The starting design was a 64-residue minibinder modelled against the [ribosomal protein bS18]-alanine N-acetyltransferase of a Mollicutes bacterium, with a helix and several strands laid across the target's strands and loops.

Target sequence: MIREVNSDDIIAIQELIKELDSNVQIDINNDPFTHYYLFYEDSEIKGFISYAIIYERCELNYILVKSKYRHQGIASKLIEHMIKYCYNSNCVNITLEVNENNNRAITLYRKYGFKEIAIRKNYYGTEHGILMERVLNRE

Starting binder: MVYPLTKKEFEKLMDYIEEYAEKGLIEKAEVKEDDNGLEYIEIKKKNGKKITINIGNPSKIEEE

A model of the two together, with the target as the first chain:
Amino acid sequence: MIREVNSDDIIAIQELIKELDSNVQIDINNDPFTHYYLFYEDSEIKGFISYAIIYERCELNYILVKSKYRHQGIASKLIEHMIKYCYNSNCVNITLEVNENNNRAITLYRKYGFKEIAIRKNYYGTEHGILMERVLNRE
Amino acid sequence: MVYPLTKKEFEKLMDYIEEYAEKGLIEKAEVKEDDNGLEYIEIKKKNGKKITINIGNPSKIEEE
Repeated sequence: MIREVNSDDIIAIQELIKELDSNVQIDINNDPFTHYYLFYEDSEIKGFISYAIIYERCELNYILVKSKYRHQGIASKLIEHMIKYCYNSNCVNITLEVNENNNRAITLYRKYGFKEIAIRKNYYGTEHGILMERVLNRE
Repeated sequence: MVYPLTKKEFEKLMDYIEEYAEKGLIEKAEVKEDDNGLEYIEIKKKNGKKITINIGNPSKIEEE
């Protein structure tokens, strides 16, 4: 139930973003670099992912899952989809920033081959950001 | 590991980014550095929003 976001989805996604703390912005027009995918089930958008690809490098922007649907593998499926998309797009890596105290997200990223490569002091106010990287091996 | 970028990788990436600007796909791009010496490319899209690509120049990667 993962599909690309289209204009008909924008209001529902904005409502999800607002529910989950709303400094995230979405704009699908005239942006060939930013990719948006959603998880759709039971006539409901339950989560979404956003990432940007420039040439061969990907930066994960956001993974958002509604609180009531957490622990059901939705974030995992969104990450798997992103990794496959990036692999098929000839990306060499995917990078992201995550709050040092978000142990659930860090554990999830490690499961998908992301490794911690740097610390950004006070990236999240008084909390540090961890820069993580998944290498997409090719010969 | 493809982070941090080599000089060759960075130059090739910048060539593509410059081509995107020439084609009008982005407004501009700028190499920036955070307080820890980590470099990133900030790309300004036509809609005013930005994309960040981490390119690394690690002054400190692991704990002491």

All structures and binding effects described here were computed, and none was measured.

The binder's first helix lay along target Phe33, Ile54 and Tyr55, and binder Ile43, Ile51 and Ile53 approached the same hydrophobic patch from the strands. The binder's N-terminal loop made backbone hydrogen bonds to target Arg57 and Glu133, while binder Asn54 reached a charged cluster of target Glu59, Glu97 and Arg120. Each variant was made from the best binder so far, called the parent sequence, and compared with it.

The first variant, Leu5Gln/Lys12Phe, changed a loop leucine that rested on target Arg57 and a helix lysine that hydrogen-bonded to target Tyr55. It ranked far lower than the starting design. No reliable placement on the target emerged, so the loss could not be traced to either mutation.

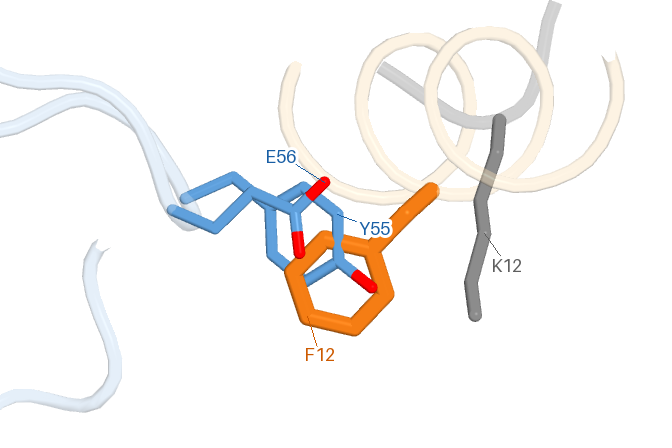
Lys12Phe overlaid on the earlier pose near target Tyr55 and Glu56, with the old side chain gray, the new one orange and target residues blue. In every panel, a dashed line is a polar contact in that particular model; a bond that most other predictions lack is treated as absent in the text.

Ile26Met/Asn54Arg altered a loop contact with target Phe33 and the strand asparagine bonded to the charged cluster. Predicted affinity decreased sharply, and the binder's position became uncertain. A long, positive side chain might fit poorly beside target Arg120, though the methionine could also have contributed.

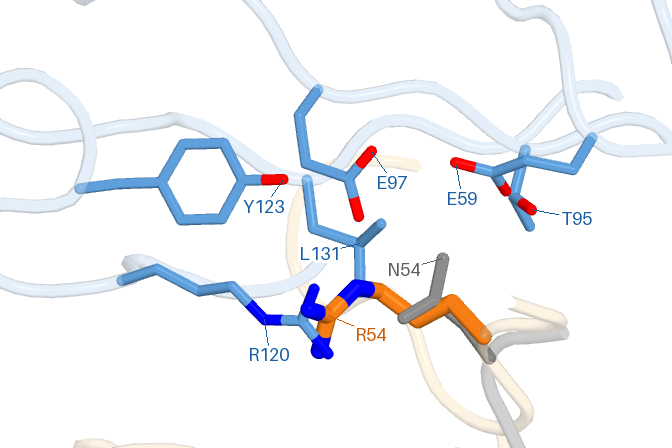
Asn54Arg overlaid on the earlier pose, among target Glu59, Thr95, Glu97 and Arg120.

Tyr20Phe removed the hydroxyl from a helix residue lying against target Phe33. This variant ranked higher and became the parent sequence. Phe20 touched both Pro32 and Phe33 of the target, and binder Leu13 and Tyr16 gained contact with target Ile54, although binder Lys12 left target Tyr55. The less polar ring may have let the helix settle more closely onto the hydrophobic patch.

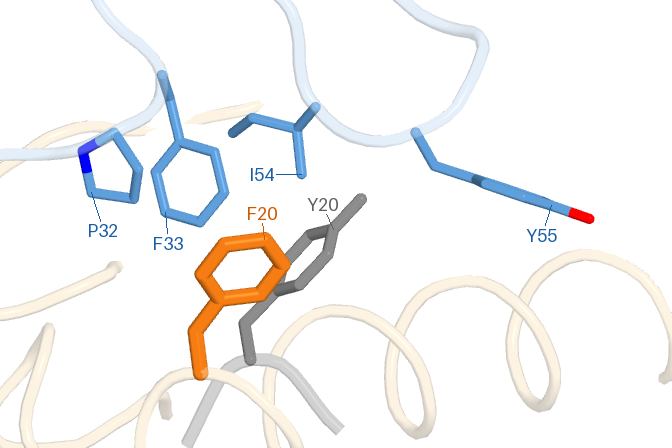
Tyr20Phe with target Pro32, Phe33, Ile54 and Tyr55.

One helical turn away, Tyr16Asn replaced the ring covering target Ile54 and Tyr55. The predicted effect was strongly negative. Asn16 reached only Tyr55, and a salt bridge from binder Glu9 to target Arg57 disappeared. A short polar side chain probably left too much nonpolar surface uncovered.

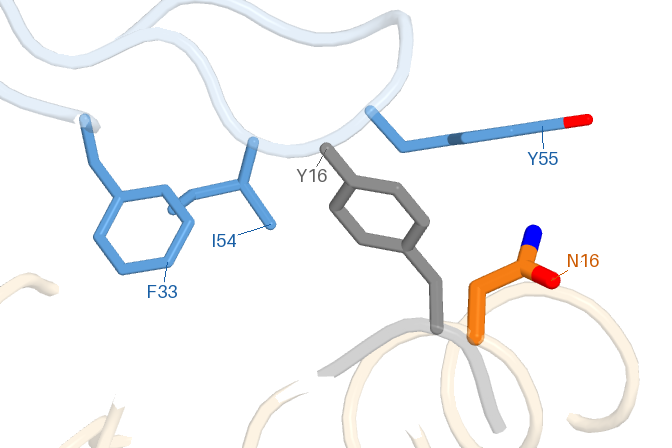
Tyr16Asn beside target Phe33, Ile54 and Tyr55.

Tyr16Phe took only the hydroxyl from that same ring over target Ile54 and Tyr55. Predicted affinity was essentially unchanged, and the parent sequence kept its tyrosine. Phe16 held both contacts and added target Phe33, suggesting that the ring mattered here and the hydroxyl was dispensable.

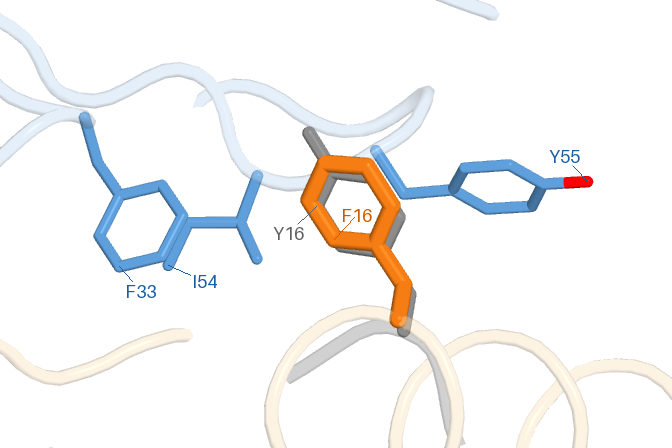
Tyr16Phe beside target Phe33, Ile54 and Tyr55.

Leu5Phe/Ile43Val enlarged the loop residue on target Arg57 and shortened a strand residue touching target Phe33 and Ile54. The pair was predicted to bind worse. Phe5 still lay on Arg57, whereas Val43 only grazed its partners. Looser hydrophobic packing was a plausible cause, but neither mutation was tried alone.

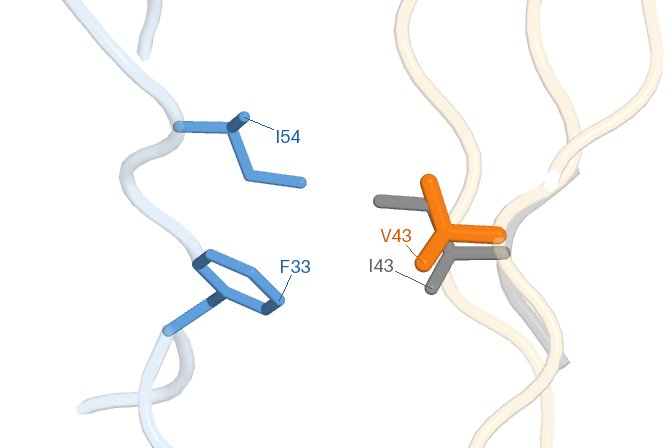
Ile43Val with target Phe33 and Ile54.

Tyr16Ile put a branched aliphatic side chain in place of the helix ring on target Ile54 and Tyr55. It ranked lower. The binder shifted, and Ile16 touched target Phe33 instead. Hydrophobicity alone seemed insufficient at this position, where the reach and flat face of tyrosine or phenylalanine had served better.

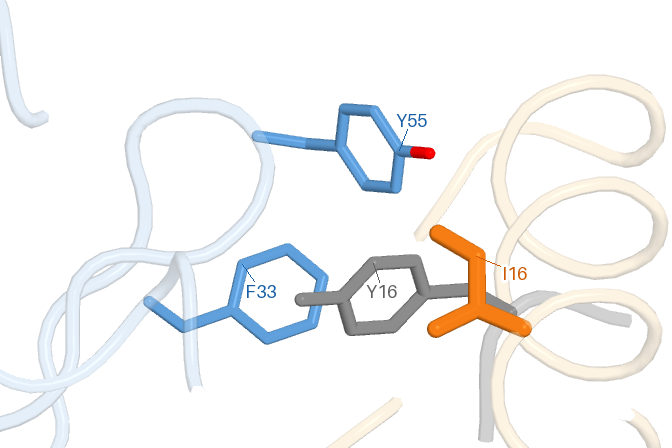
Tyr16Ile near target Phe33 and Tyr55, with the old binder overlaid on the new pose.

Tyr16Trp/Ile51Tyr enlarged both the helix residue over target Ile54 and Tyr55 and a strand residue against target Asp31 and Phe33. The variant was predicted to bind much worse, and no dependable pose was found. Two larger rings may have crowded the patch, although there were no reliable contacts to confirm this.

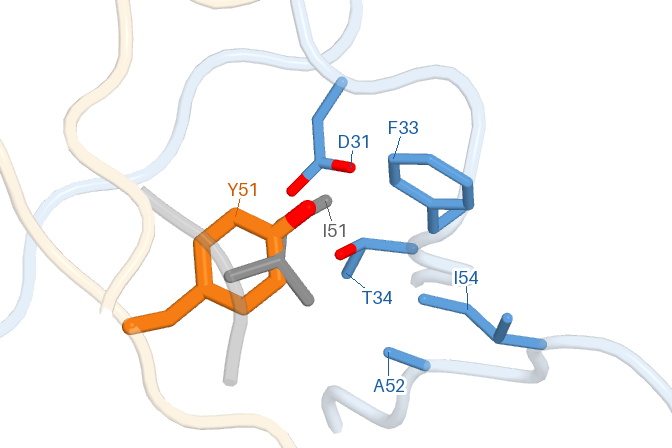
Ile51Tyr among target Asp31, Phe33, Thr34, Ala52 and Ile54.

In the N-terminal loop, Val2Leu lengthened a residue that touched target Val92 and Asn93 and made a backbone hydrogen bond to target Arg57. Predicted affinity increased, and the mutation was carried forward. Leu2 now lay on target Ile117, Leu131 and Glu133, while binder Tyr3 left Ile117 and Leu131 and took over the valine's former contacts. The loop had apparently slipped by one residue into an arrangement that suited both side chains.

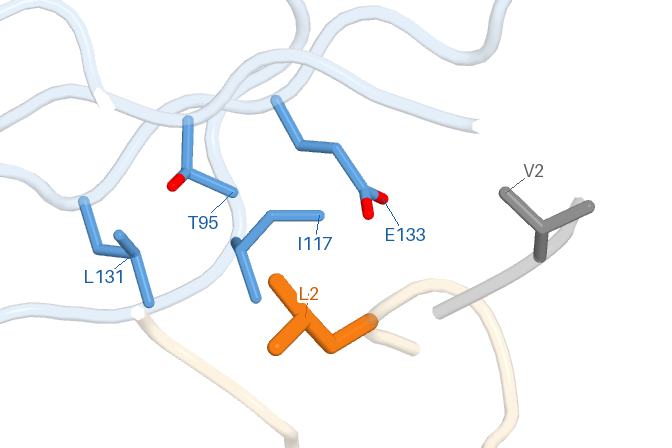
Val2Leu near target Thr95, Ile117, Leu131 and Glu133, with the old binder overlaid on the new pose.

Tyr3Arg replaced the ring now resting on target Val92, Asn93 and Val135, at a position with backbone bonds to target Arg57 and Glu133. The predicted effect was negative. Arg3 merely brushed Arg57 and Val92, and the backbone bonds were gone. A flexible, positive side chain was probably a poor match for valines next to another arginine.

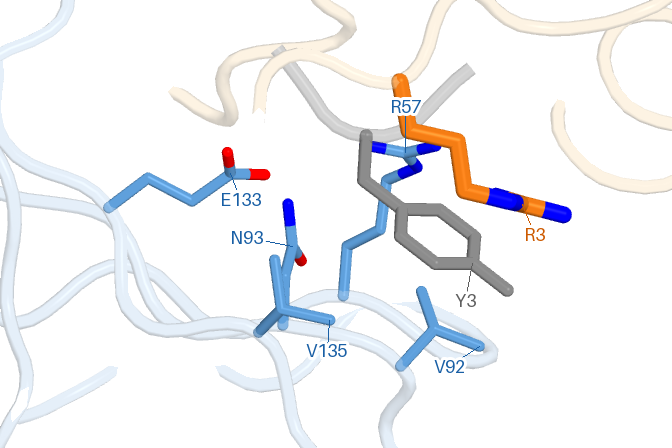
Tyr3Arg with target Arg57, Val92, Asn93, Glu133 and Val135.

Leu2Phe introduced a ring where leucine met target Ile117, Leu131 and Glu133. The variant ranked about level with the parent sequence, which was retained. Phe2 kept Leu131 and exchanged the other contacts for target Thr95, so this surface appeared to accept either of the larger hydrophobic residues.

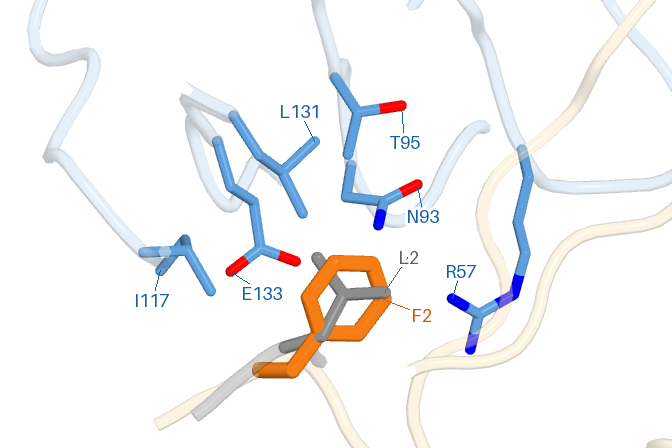
Leu2Phe with target Thr95, Ile117, Leu131 and Glu133.

Tyr3Asn put a small amide in place of the loop ring on target Val92, Asn93 and Val135. Predicted affinity decreased. Asn3 preserved the backbone bonds to target Arg57 and Glu133 but lost the side-chain packing, and binder Leu2 came off target Ile117. Together with the arginine result, this suggested that the ring helped seat the whole loop.

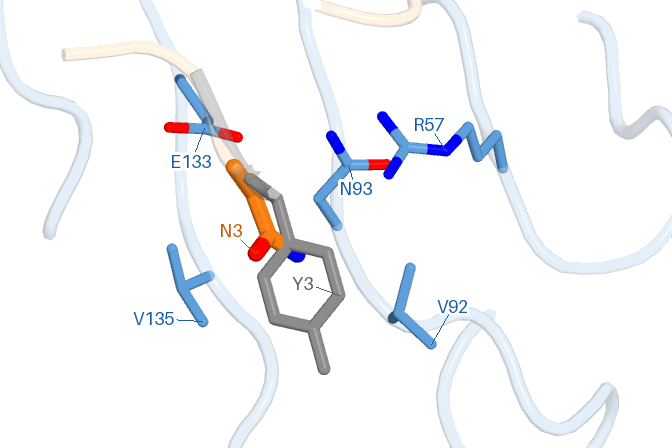
Tyr3Asn with target Arg57, Val92, Asn93, Glu133 and Val135.

Ile55Leu changed a residue of the third strand that had only glancing contact with target Arg57. The predicted effect was neutral, and the mutation was not kept. Leu55 was just as marginal to the interface, which probably explained the indifference.

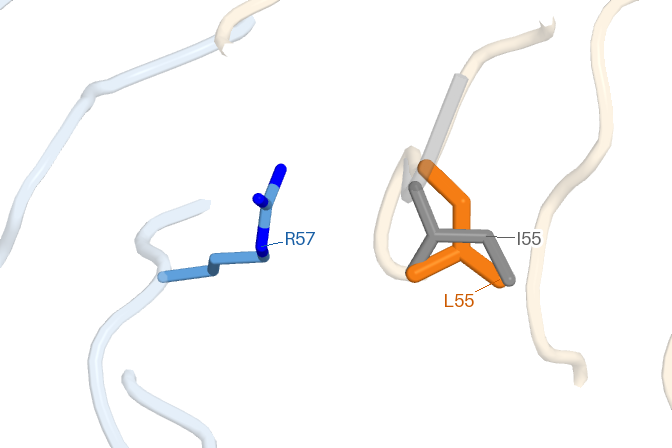
Ile55Leu near target Arg57.

Phe20Leu exchanged the helix ring on target Pro32 and Phe33 for an aliphatic side chain. It ranked far lower. Leu20 kept only Phe33, binder Ile17 lost target Ile54, and binder Ile43 lost target Phe33. In this parent sequence the ring seemed to support the surrounding packing, and new contacts from binder Leu25 and Ile26 did not make up for it.

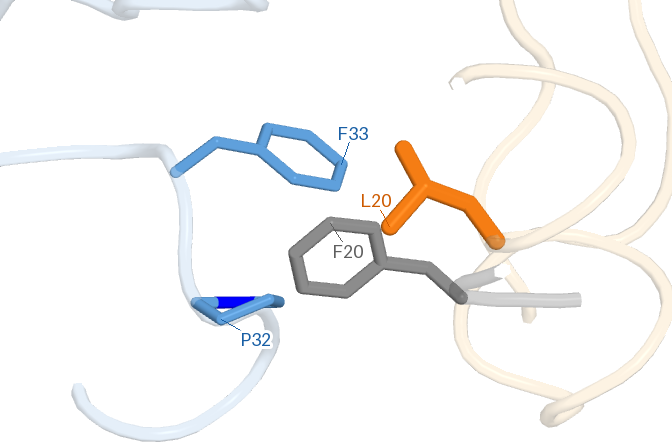
Phe20Leu beside target Pro32 and Phe33.

Asn54Tyr replaced the strand amide that, in the current parent sequence, hydrogen-bonded to target Glu59, Thr95, Glu97 and Arg120. A large decrease in predicted affinity followed. Tyr54 lay against target Arg120 and Leu131 but bonded only to Arg120. A compact amide can donate and accept hydrogen bonds in several directions, and ring packing was apparently no substitute in this polar site.

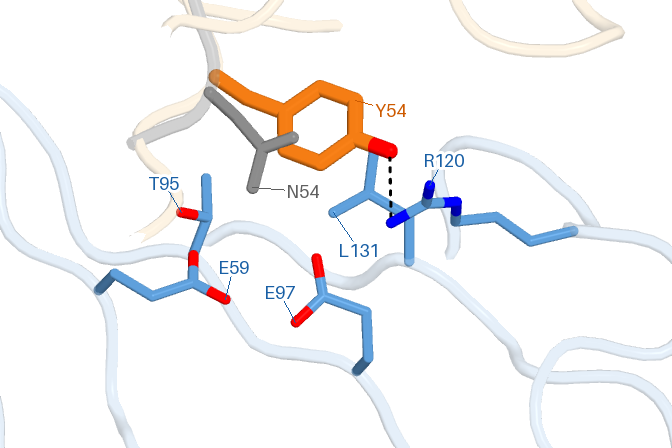
Asn54Tyr among target Glu59, Thr95, Glu97, Arg120 and Leu131.

Leu5Phe/Asn54Gln changed the loop contact with target Arg57 and lengthened the amide in that polar site by one methylene. This pair was predicted to bind far worse. The binder moved, with Phe5 touching target Tyr55 and Arg57 and Gln54 finding no stable partner. The site probably needed asparagine's length as well as its chemistry, though Phe5 had appeared in an earlier lower-ranked variant and could have shared the blame.

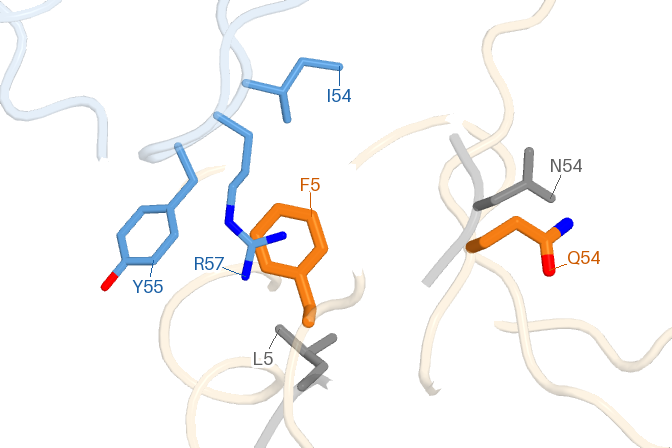
Leu5Phe/Asn54Gln with target Ile54, Tyr55 and Arg57, the old binder overlaid on the new pose.

Phe20Asn/Lys45Leu replaced the helix ring on target Pro32 and Phe33, along with a strand lysine that formed salt bridges to target Asp27 and Asp31. The variant ranked higher, and both mutations entered the parent sequence. Asn20 still touched Phe33, Leu45 lay against Asp31 and Phe33, and binder Tyr16 and Leu25 also closed in on Phe33. Fuller burial of that target ring may have outweighed the lost salt bridges and made a ring at binder position 20 less necessary. The earlier Phe20Leu result made this gain unexpected, but neither mutation was isolated, so the credit belonged to the pair.

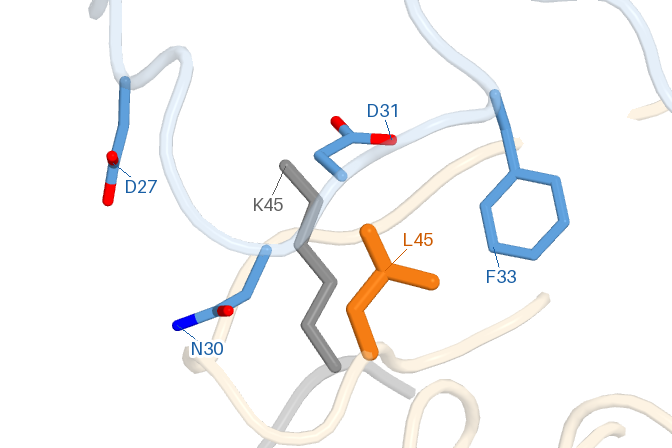
Lys45Leu with target Asp27, Asn30, Asp31 and Phe33.

Leu5Ile/Leu25Tyr altered two loop leucines, the first on target Arg57 and the second on target Pro32 and Phe33. The predicted effect was positive, and this variant became the parent sequence. Ile5 stayed on Arg57, while Tyr25 kept its predecessor's contacts and extended to target Asn30. Aromatic rings often stack well on proline, which might explain the gain, although a contribution from Ile5 could not be excluded.

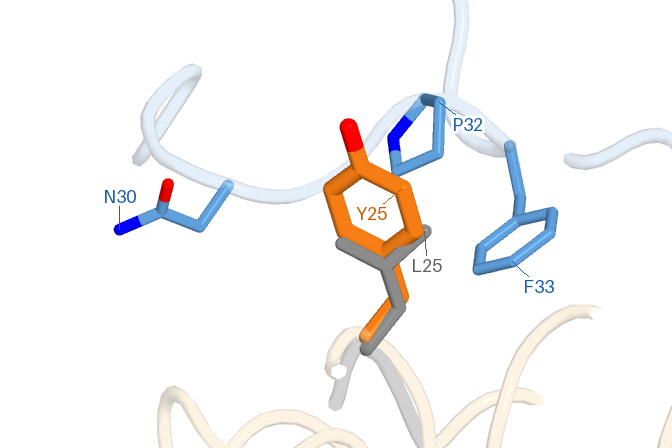
Leu25Tyr with target Asn30, Pro32 and Phe33.

Tyr25Gln substituted a flexible amide for the ring spanning target Asn30, Pro32 and Phe33. It was predicted to bind worse. Gln25 retained Pro32 and Phe33 but lost Asn30, supporting the idea that a broad aromatic face suited this target loop.

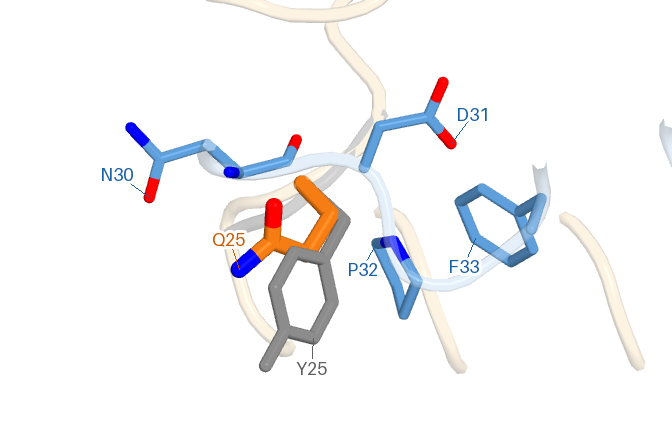
Tyr25Gln with target Asn30, Asp31, Pro32 and Phe33.

The best design overall was the parent sequence reached with Leu5Ile/Leu25Tyr, which differed from the start by Val2Leu/Leu5Ile/Tyr20Asn/Leu25Tyr/Lys45Leu. It ranked far higher than the starting design, and its interface was predicted with confidence.

Final binder: MLYPITKKEFEKLMDYIEENAEKGYIEKAEVKEDDNGLEYIEIKLKNGKKITINIGNPSKIEEE

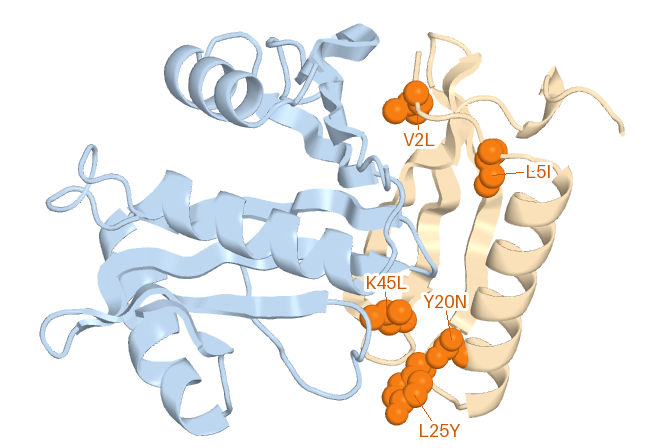
The final complex, with the target pale blue, the binder pale orange and the side chains that differ from the start as orange spheres.

Taken together, the predictions favored a binder that covered target Phe33, Ile54 and Tyr55 with closely fitted nonpolar surface. On the binder, that meant tyrosine or phenylalanine at position 16, tyrosine at 25 against the target's Pro32 loop, and isoleucine retained at 43 and 51, though those two were changed only in pairs. Position 20 depended on its surroundings: phenylalanine did best alongside Lys45, while asparagine combined with Leu45 ranked higher still. The predictions also favored keeping binder Asn54 for the polar site at target Glu59, Thr95, Glu97 and Arg120. In the binder's N-terminal loop they favored leucine or phenylalanine at position 2 and tyrosine at 3, with backbone bonds to target Arg57 and Glu133. They weighed against longer or bulkier residues at 54, asparagine or isoleucine at 16, nonaromatic polar residues at 3 or 25, and enlarging 16 and 51 together.